Q: The target is TerB, with this sequence: MLGKLKQKLEGSMNRFKGKTDFLEAVCAAAALVAAADGEIEDAEIKATIQGISSNPVLAGAFPSRQIEQTLEQMFERTKGRAGRMGLYGEIDDIKDDPEMAETVYLTALDISESDGQIEPEEKAVLEKIAAKLGLNPANYDV

The starting minibinder is: SREEKIETVKEIFYLLRIADFFIRSHDNAKKNGKHLGMSKEEFEEKYQDLKEMRRMLLEMLEKLIKELAQ

Structure prediction before any mutation:
């Protein structure tokens, strides 16, 4: 009985395995939100890695080292305007997959809410992410 | 054994987190008037299947917790 439930639930994650552009979009959104106020410390990077890794679908679809390396690369790209424009491009690249788009936005939202309130800079980034994905922030209580 | 029951509880929590992720995704898509790239019928069928799997997992968890508390 439990084995059948496990097989069905884990089978639902298989469509995400090996989808590197999906992981890149998730990590891009997370890095943009985490770096929204311009301050990036090691503790913040670790908290963001843990936030992504706490999603069982992402943790089940991608090795933890791949998540960490991808996120660290995305954090480096937040440091300049051209880098940040490229990160929004990573998000835009998966906009036509509704389930991936939903997951990218929800992951970014969860990271922004991790300390109980969304800061104005984070809200601005979330609005840009939602616009790229064709989502309405009002439908997510933002 | 007690050890086996504890490992099964951990497995059930893991599976509940997967079910909750997909249910949350379906809930938010439904609020947006969307069906995650599925037909409306496929979306609703999958959504109900996820809810039933979650219900079954919670029932198993309750039984195991009661057994572990003895």
């Amino acid at each position: 009985m439990l084995g059948k439930l496990k097989q069905k639930l884990e089978g639902s994650m298989n469509r995400f395995k090996g989808k590197t552009d999906f992981l890149e979009a998730v990590c891009a959104a997370a890095a943009l939100v985490a770096a929204a106020d311009g301050e990036i410390e090691d503790a913040e990077i670790k908290a963001t890695i843990q936030g992504i890794s706490s999603n069982p679908v992402l943790a089940g679809a991608f090795p933890s080292r791949q998540i960490e390396q991808t996120l660290e690369q995305m954090f480096e790209r937040t440091k300049g305007r051209a880098g940040r424009m490229g990160l929004y491009g990573e998000i835009d690249d998966i906009k036509d997959d509704p389930e991936m788009a939903e997951t990218v936005y929800l992951t970014a939202l969860d990271i922004s809410e991790s300390d109980g309130q969304i800061e104005p800079e984070e809200k601005a980034v979330l609005e840009k992410i939602a616009a790229k994905l064709g989502l309405n922030p009002a439908n997510y209580d933002v | 054994s007690r050890e086996e029951k504890i490992e099964t509880v951990k497995e059930i929590f893991y599976l509940l987190r997967i079910a909750d992720f997909f249910i949350r995704s379906h809930d938010n898509a439904k609020k947006n008037g969307k069906h995650l790239g599925m037909s409306k019928e496929e979306f609703e069928e999958k959504y109900q299947d996820l809810k039933e799997m979650r219900r079954m997992l919670l029932e198993m968890l309750e039984k195991l917790i009661k057994e572990l508390a003895q």

A: Every structure and outcome discussed here is a computed prediction, not a measurement.

Q: With the starting binder as the baseline, is Met56Leu affinity-enhancing, affinity-reducing or affinity-neutral?

A: It is predicted to be affinity-neutral. Met56, in the binder's second helix, lies against target Met1 and Leu5. The shorter leucine keeps only Leu5, which suggests that reaching Met1 from here matters little. The baseline stays.

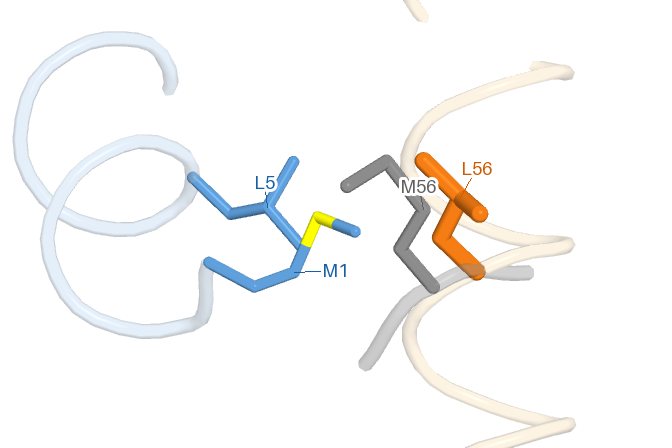
Met56Leu, with the old side chain in gray, the new one in orange, and target Met1 and Leu5 in blue. In every panel, a dashed line is a polar contact in that particular model; the description keeps to bonds found in a majority of the models.

Q: Would the Lys34Phe variant outcompete the baseline for the target?

A: No, it is predicted to lose. Lys34, in the binder's loop, grazes target Gly134, while phenylalanine finds no lasting contact. A flexible, charged side chain may suit this edge of the interface better than a ring with nothing to rest on. Lysine stays.

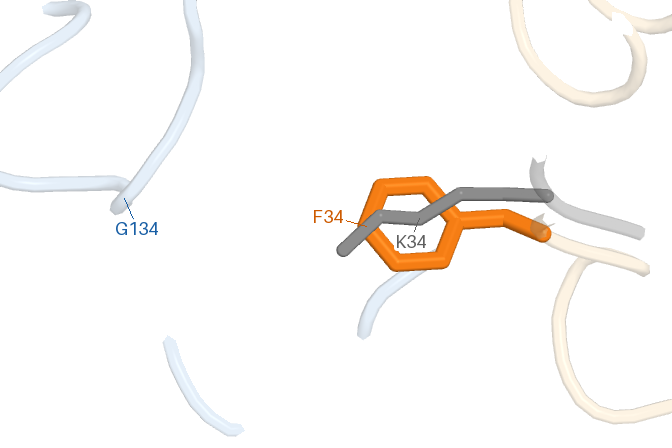
Lys34Phe, shown with target Gly134.

Q: Would Glu11Phe + Asn32Lys + Met53Lys likely compromise the binder's hold on the target?

A: Yes, the predicted hold is far weaker, and the edits are dropped. In the baseline, Glu11 forms a salt bridge with target Lys6, Asn32 hydrogen-bonds to target Asn139 and Tyr140, and Met53 sits against target Leu5, Lys8 and Leu9. The variant cannot be placed reliably, so its contacts are unknown. Removing a charge pair and putting lysine beside leucines could both hurt, but no single edit can be blamed.

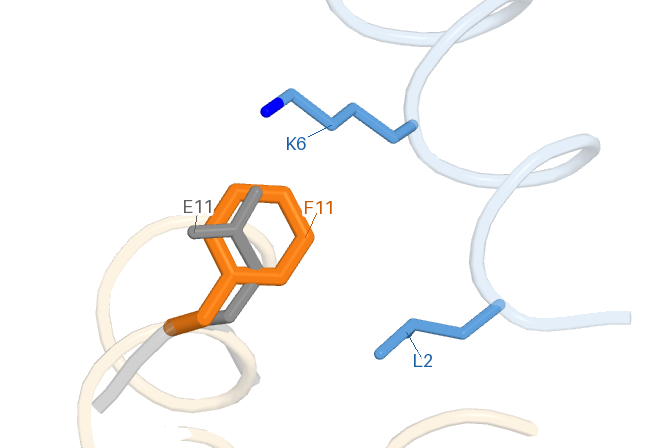
Glu11Phe with target Leu2 and Lys6, the variant superimposed on the baseline's pose.

Q: How would you categorise Ser25Gly?

A: Affinity-neutral, by prediction. Ser25, in the binder's first helix, only brushes target Glu99, Glu102 and Leu106, and glycine retains a faint contact with Glu102. The serine apparently contributes little, and the baseline is unchanged.

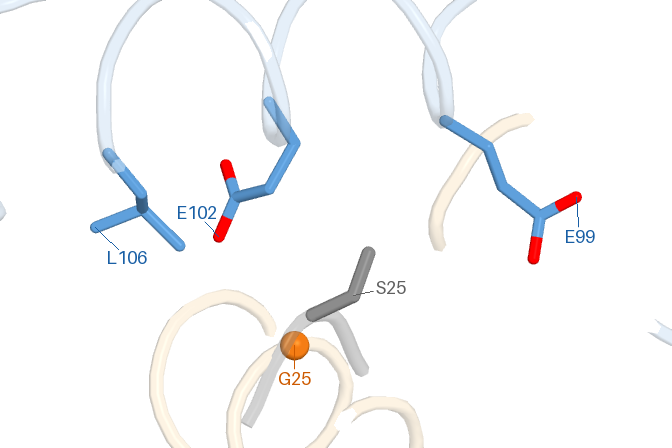
Ser25Gly, shown with target Glu99, Glu102 and Leu106.

Q: Would Asp20Asn + Asn28Lys + Leu61Arg outcompete the baseline?

A: No, it is expected to lose by a wide margin. Binder positions 20 and 61 have no stable target contact before or after. Lys28 keeps asparagine's contact with target Tyr140 and adds a hydrogen bond to its backbone. Elsewhere, binder Phe21 gains target Leu106, while binder Ile18 and Phe22 lose target Met13 and Phe16, respectively. That lost packing or the added positive charge may be responsible, but the edits cannot be separated. None is kept.

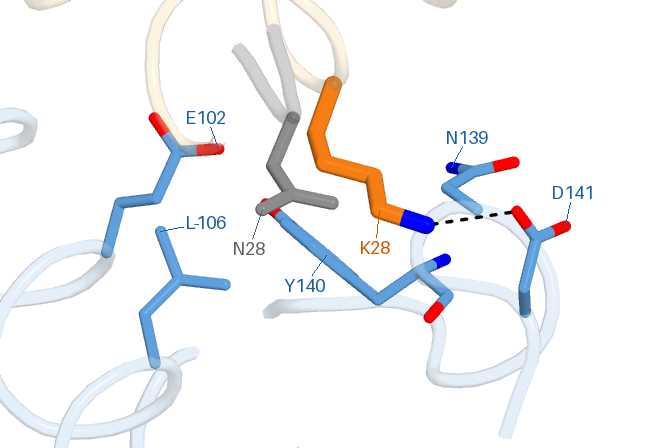
Asn28Lys, shown with target Asn139, Tyr140 and Asp141.

Q: Would Phe21Tyr compromise the hold?

A: Unlikely; the modelled hold stays about the same. Either ring, in the first helix, rests against target Asn55, Val57 and Thr103, so the hydroxyl seems tolerated without adding anything. Binder Met60 loses target Leu5 at no evident cost. Phenylalanine stays.

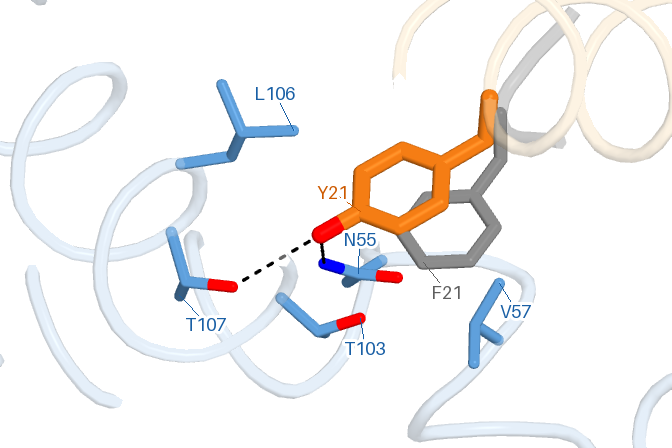
Phe21Tyr, shown with target Asn55, Val57 and Thr103.

Q: Does Leu36Phe enhance affinity, reduce it or leave it alone?

A: It enhances predicted affinity. Both side chains reach from the binder's loop to target Pro98 and Glu99. A flat aromatic face may fit better against the proline ring, though the unchanged partners do not themselves explain the gain. This variant becomes the baseline.

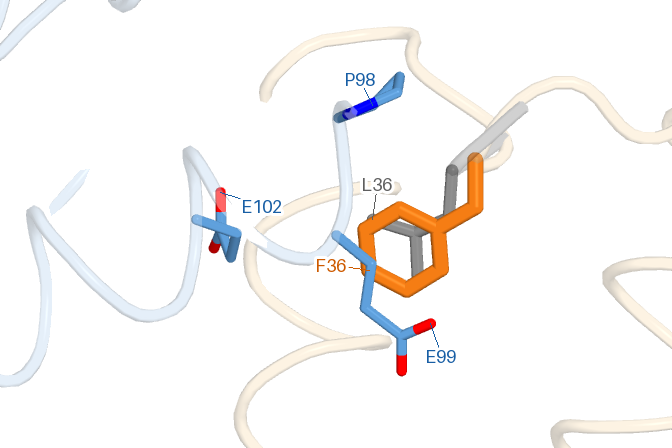
Leu36Phe, shown with target Pro98, Glu99 and Glu102.

Q: Would Lys34Met outcompete this new baseline?

A: No, it is predicted to lose heavily. In this baseline, Lys34 hydrogen-bonds to the backbone of target Gly134. Methionine's side chain cannot donate that bond and merely skims target Pro98. Binder Arg17 and Asn32 also lose hydrogen bonds to target Ser54 and Tyr140, and binder Phe21 leaves target Asn55, so the lysine may help seat the wider interface. It is retained.

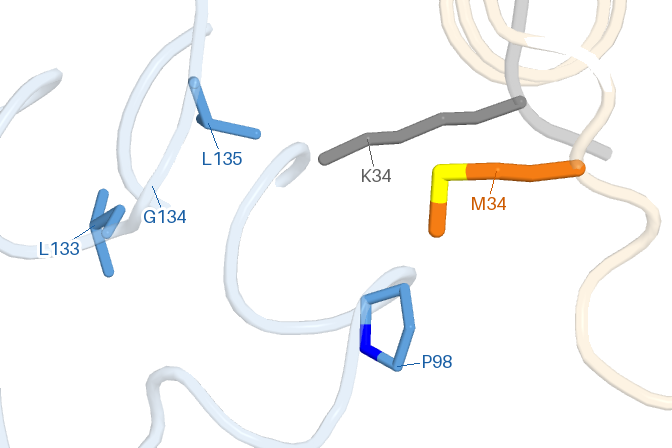
Lys34Met, shown with target Pro98 and Gly134.

Q: Is Ile12Tyr likely to loosen the hold?

A: No, the predicted hold is much the same. Isoleucine and tyrosine both meet target Leu2 from the first helix, so there seems to be room for a ring. Binder Tyr14 gains target Pro56, while binder Met60 loses target Leu2 and Leu5. The edit is not carried forward.

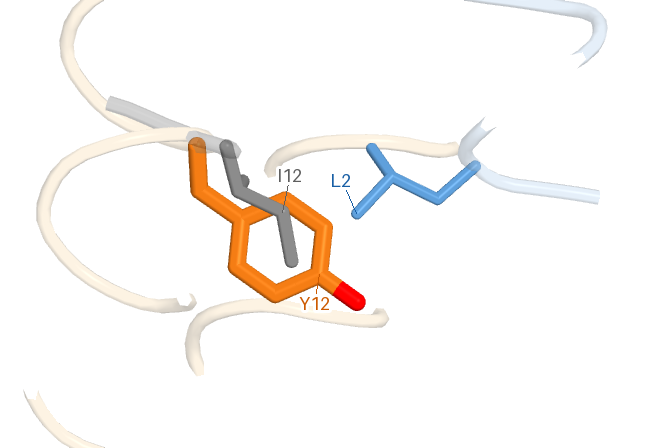
Ile12Tyr, shown with target Leu2.

Q: Which category does Asn28Thr fall into?

A: Its computed effect is affinity-neutral. Asn28, in the first helix, contacts target Glu102 and Tyr140, and threonine keeps only Tyr140. One small polar side chain seems to serve about as well as the other, so the baseline stands.

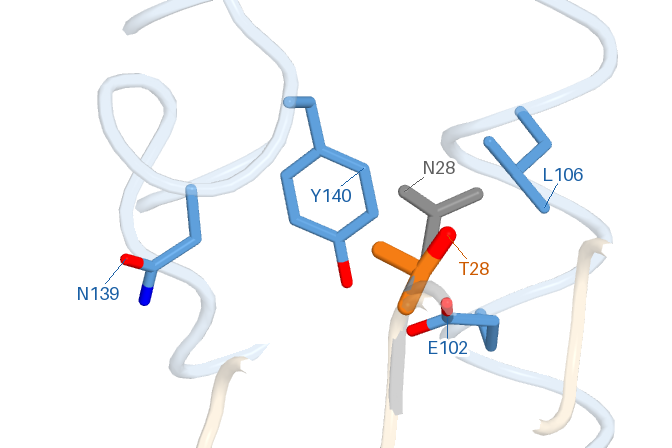
Asn28Thr, shown with target Glu102 and Tyr140.

Q: Would Ile18Tyr beat the baseline to the target?

A: No, it is predicted to fall far behind. Ile18, midway along the first helix, nestles among target Leu9, Met13 and Pro56. Tyrosine loses Leu9, and nearby contacts shift: binder Phe21 trades target Asn55 for Leu106, and binder Arg24 gains a salt bridge with target Glu113. The ring is probably too bulky for this hydrophobic spot. Isoleucine stays.

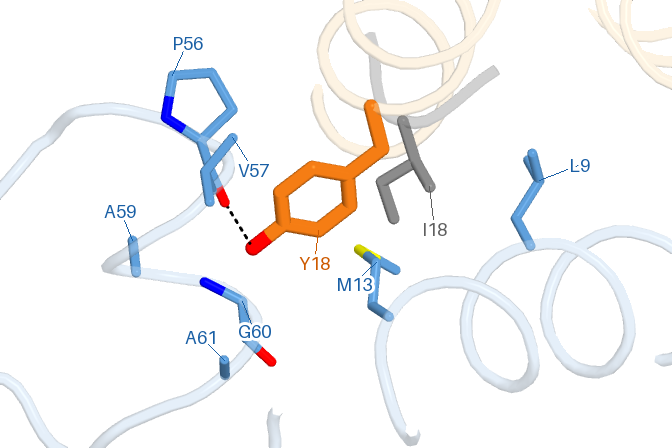
Ile18Tyr, shown with target Leu9, Met13 and Pro56.

Q: With Phe36 now in the binder, would Lys34Phe compromise the hold?

A: Yes, severely, according to the prediction. The hydrogen bond to target Gly134 disappears, and the ring only grazes target Leu135. Binder Phe21 and Phe22 also lose target Asn55 and Val57, respectively. As with methionine, a hydrophobic side chain appears unable to replace lysine's charged tip. The edit is dropped.

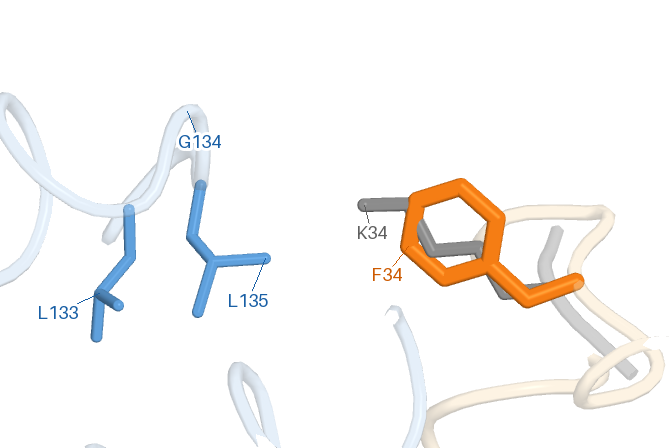
Lys34Phe, shown with target Leu133, Gly134 and Leu135.

Q: How would you categorise Glu11Ser + Lys31Gln + Leu50Phe?

A: As strongly affinity-reducing in the prediction. Ser11 gives up the salt bridge with target Lys6 and just brushes target Leu2. Binder position 31 stays in marginal contact with target Asn139. Phe50 presses against target Leu9 and Ser12, where leucine hardly reached Leu9, while binder Phe21, Phe22 and Asn32 lose contacts. Either the missing charge pair or crowding by the ring could contribute. The baseline stays.

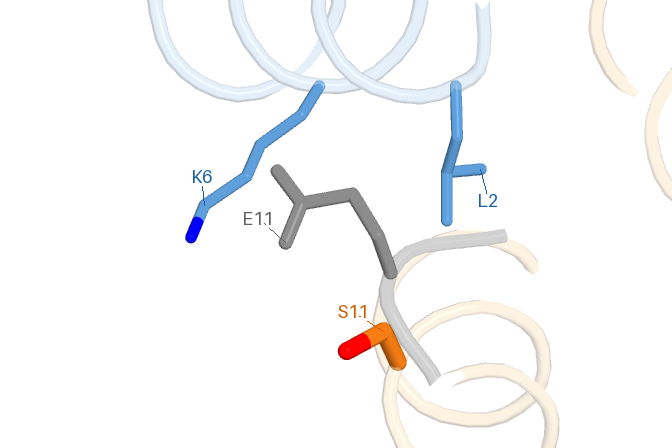
Glu11Ser, shown with target Leu2 and Lys6.

Q: Would Glu11Ala + Tyr14Phe + Ala19Met outcompete the baseline?

A: No, it is expected to lose badly and is set aside. These first-helix edits remove the carboxylate that pairs with target Lys6, remove the hydroxyl from a residue that hydrogen-bonds to target Glu10, and enlarge a small side chain lying against target Leu9. Any of them might hurt, but no dependable bound arrangement emerges to show how.

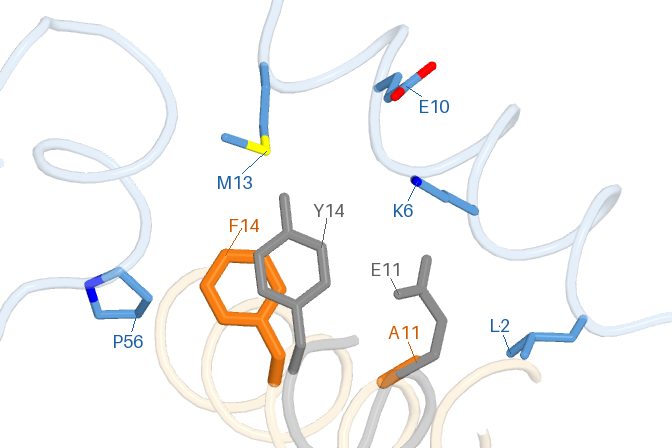
Tyr14Phe + Glu11Ala, shown with target Lys6 and Glu10.

Q: Would Arg24Leu weaken the hold?

A: Yes, the predicted hold weakens. Arg24, in the first helix, lies along target Leu106 and forms a salt bridge with target Asp110. Leucine preserves the packing but loses the bridge, which points to the charge pair as the useful difference. Arginine stays.

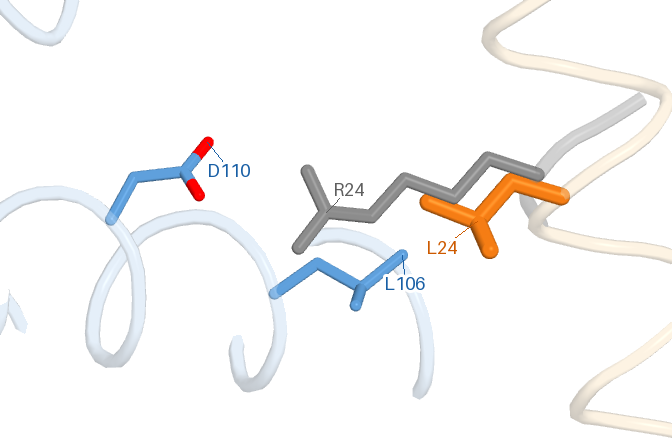
Arg24Leu, shown with target Leu106 and Asp110.

Q: Is Leu15Gln enhancing, reducing or neutral?

A: It reduces predicted affinity. Leu15, in the first helix, fits among target Leu2, Lys6 and Leu9. Glutamine keeps Lys6 and hydrogen-bonds to target Glu10, but loses both leucines. Binder Tyr14 also loses its own bond to Glu10, and binder Glu11 comes close to that like charge. The new polar contact seems a poor trade for hydrophobic packing, and leucine stays.

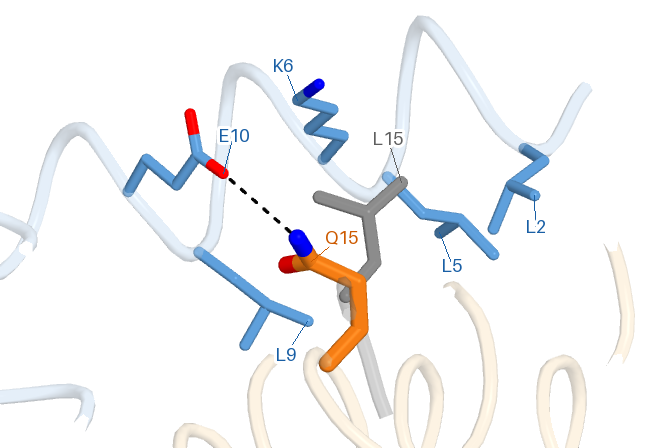
Leu15Gln, shown with target Leu2, Lys6, Leu9 and Glu10.

Q: Would Asn28Tyr + Phe36Leu + Asp49Gln outcompete the baseline?

A: Yes, it is predicted to win. Tyr28 keeps target Tyr140 and exchanges target Glu102 for Leu106 and Asn139. Binder position 36 returns to leucine, keeping target Glu99 but not Pro98. In the second helix, Gln49 loses aspartate's faint contact with target Lys8. The tyrosine's broader surface is a plausible source of the gain, but the edit is not tested alone. All three edits enter the baseline.

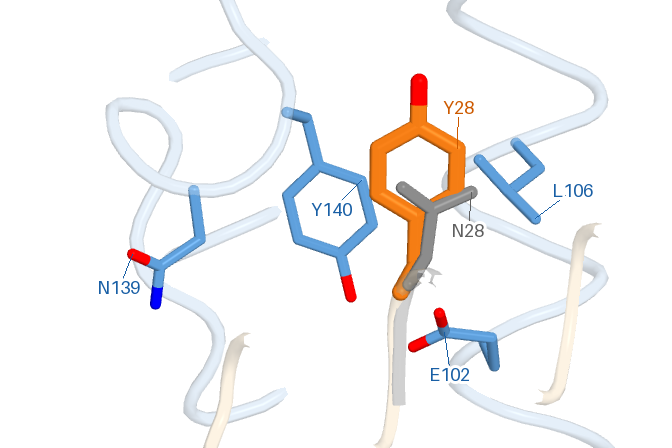
Asn28Tyr, shown with target Glu102, Leu106, Asn139 and Tyr140.

Q: Would Ser25Pro compromise the hold?

A: Unlikely; the hold is predicted to tighten. Serine only skims target Glu102 and Leu106, whereas proline settles against Leu106. Binder Ile18, Phe21 and Met60 gain target Val57, Phe16 and Met1, respectively, though binder Tyr28 loses target Asn139. Proline usually disturbs a helix, but here its nonpolar ring, perhaps with a small backbone adjustment, seems to improve the fit. The edit is kept.

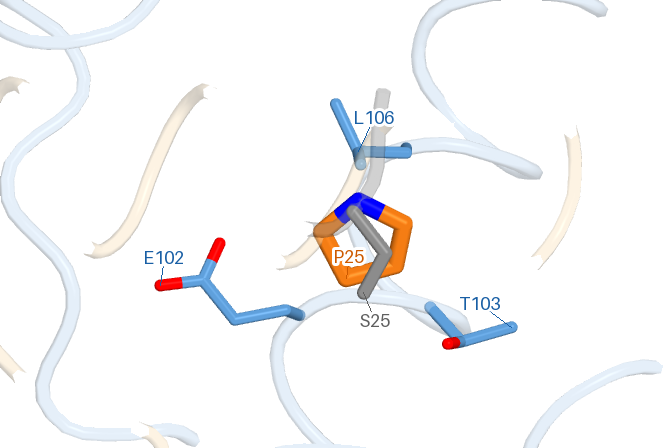
Ser25Pro, shown with target Glu102, Thr103 and Leu106.

Q: Which design is best overall?

A: The one carrying Ser25Pro + Asn28Tyr + Asp49Gln, which is predicted to bind far better than the start and has a confidently modelled interface. Its sequence is: SREEKIETVKEIFYLLRIADFFIRPHDYAKKNGKHLGMSKEEFEEKYQQLKEMRRMLLEMLEKLIKELAQ

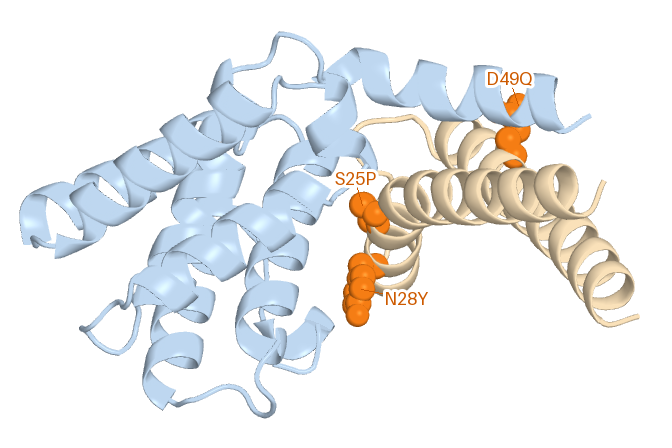
The whole final complex, with the target in pale blue, the binder in pale orange and the side chains that differ from the start as orange spheres.

Q: What does this target want from a binder?

A: The predictions favor a hydrophobic face on the first helix. Binder Leu15, Ile18, Phe21 and Phe22 cover a target patch that includes Leu9, Met13, Phe16 and Val57, while Met53, Met56, Leu57 and Met60 of the second helix gather around target Leu5. Proline at binder position 25 extends the packing to target Leu106. So does tyrosine at 28, although its benefit is seen only alongside other edits.

Around that core, they favor arginine at binder position 24 for target Asp110, and lysine at 34, even though that lysine is not a steady contact in the final complex. Binder Glu11 and Tyr14 pair with target Lys6 and Glu10 and look worth keeping, on the weaker evidence of combined edits.

The binder tolerates tyrosine at 12 or 21 and leucine at 56, without gain. What the predictions argue against is a polar side chain at 15, a bulky ring at 18, and hydrophobic replacements for the positive charges at 24 and 34.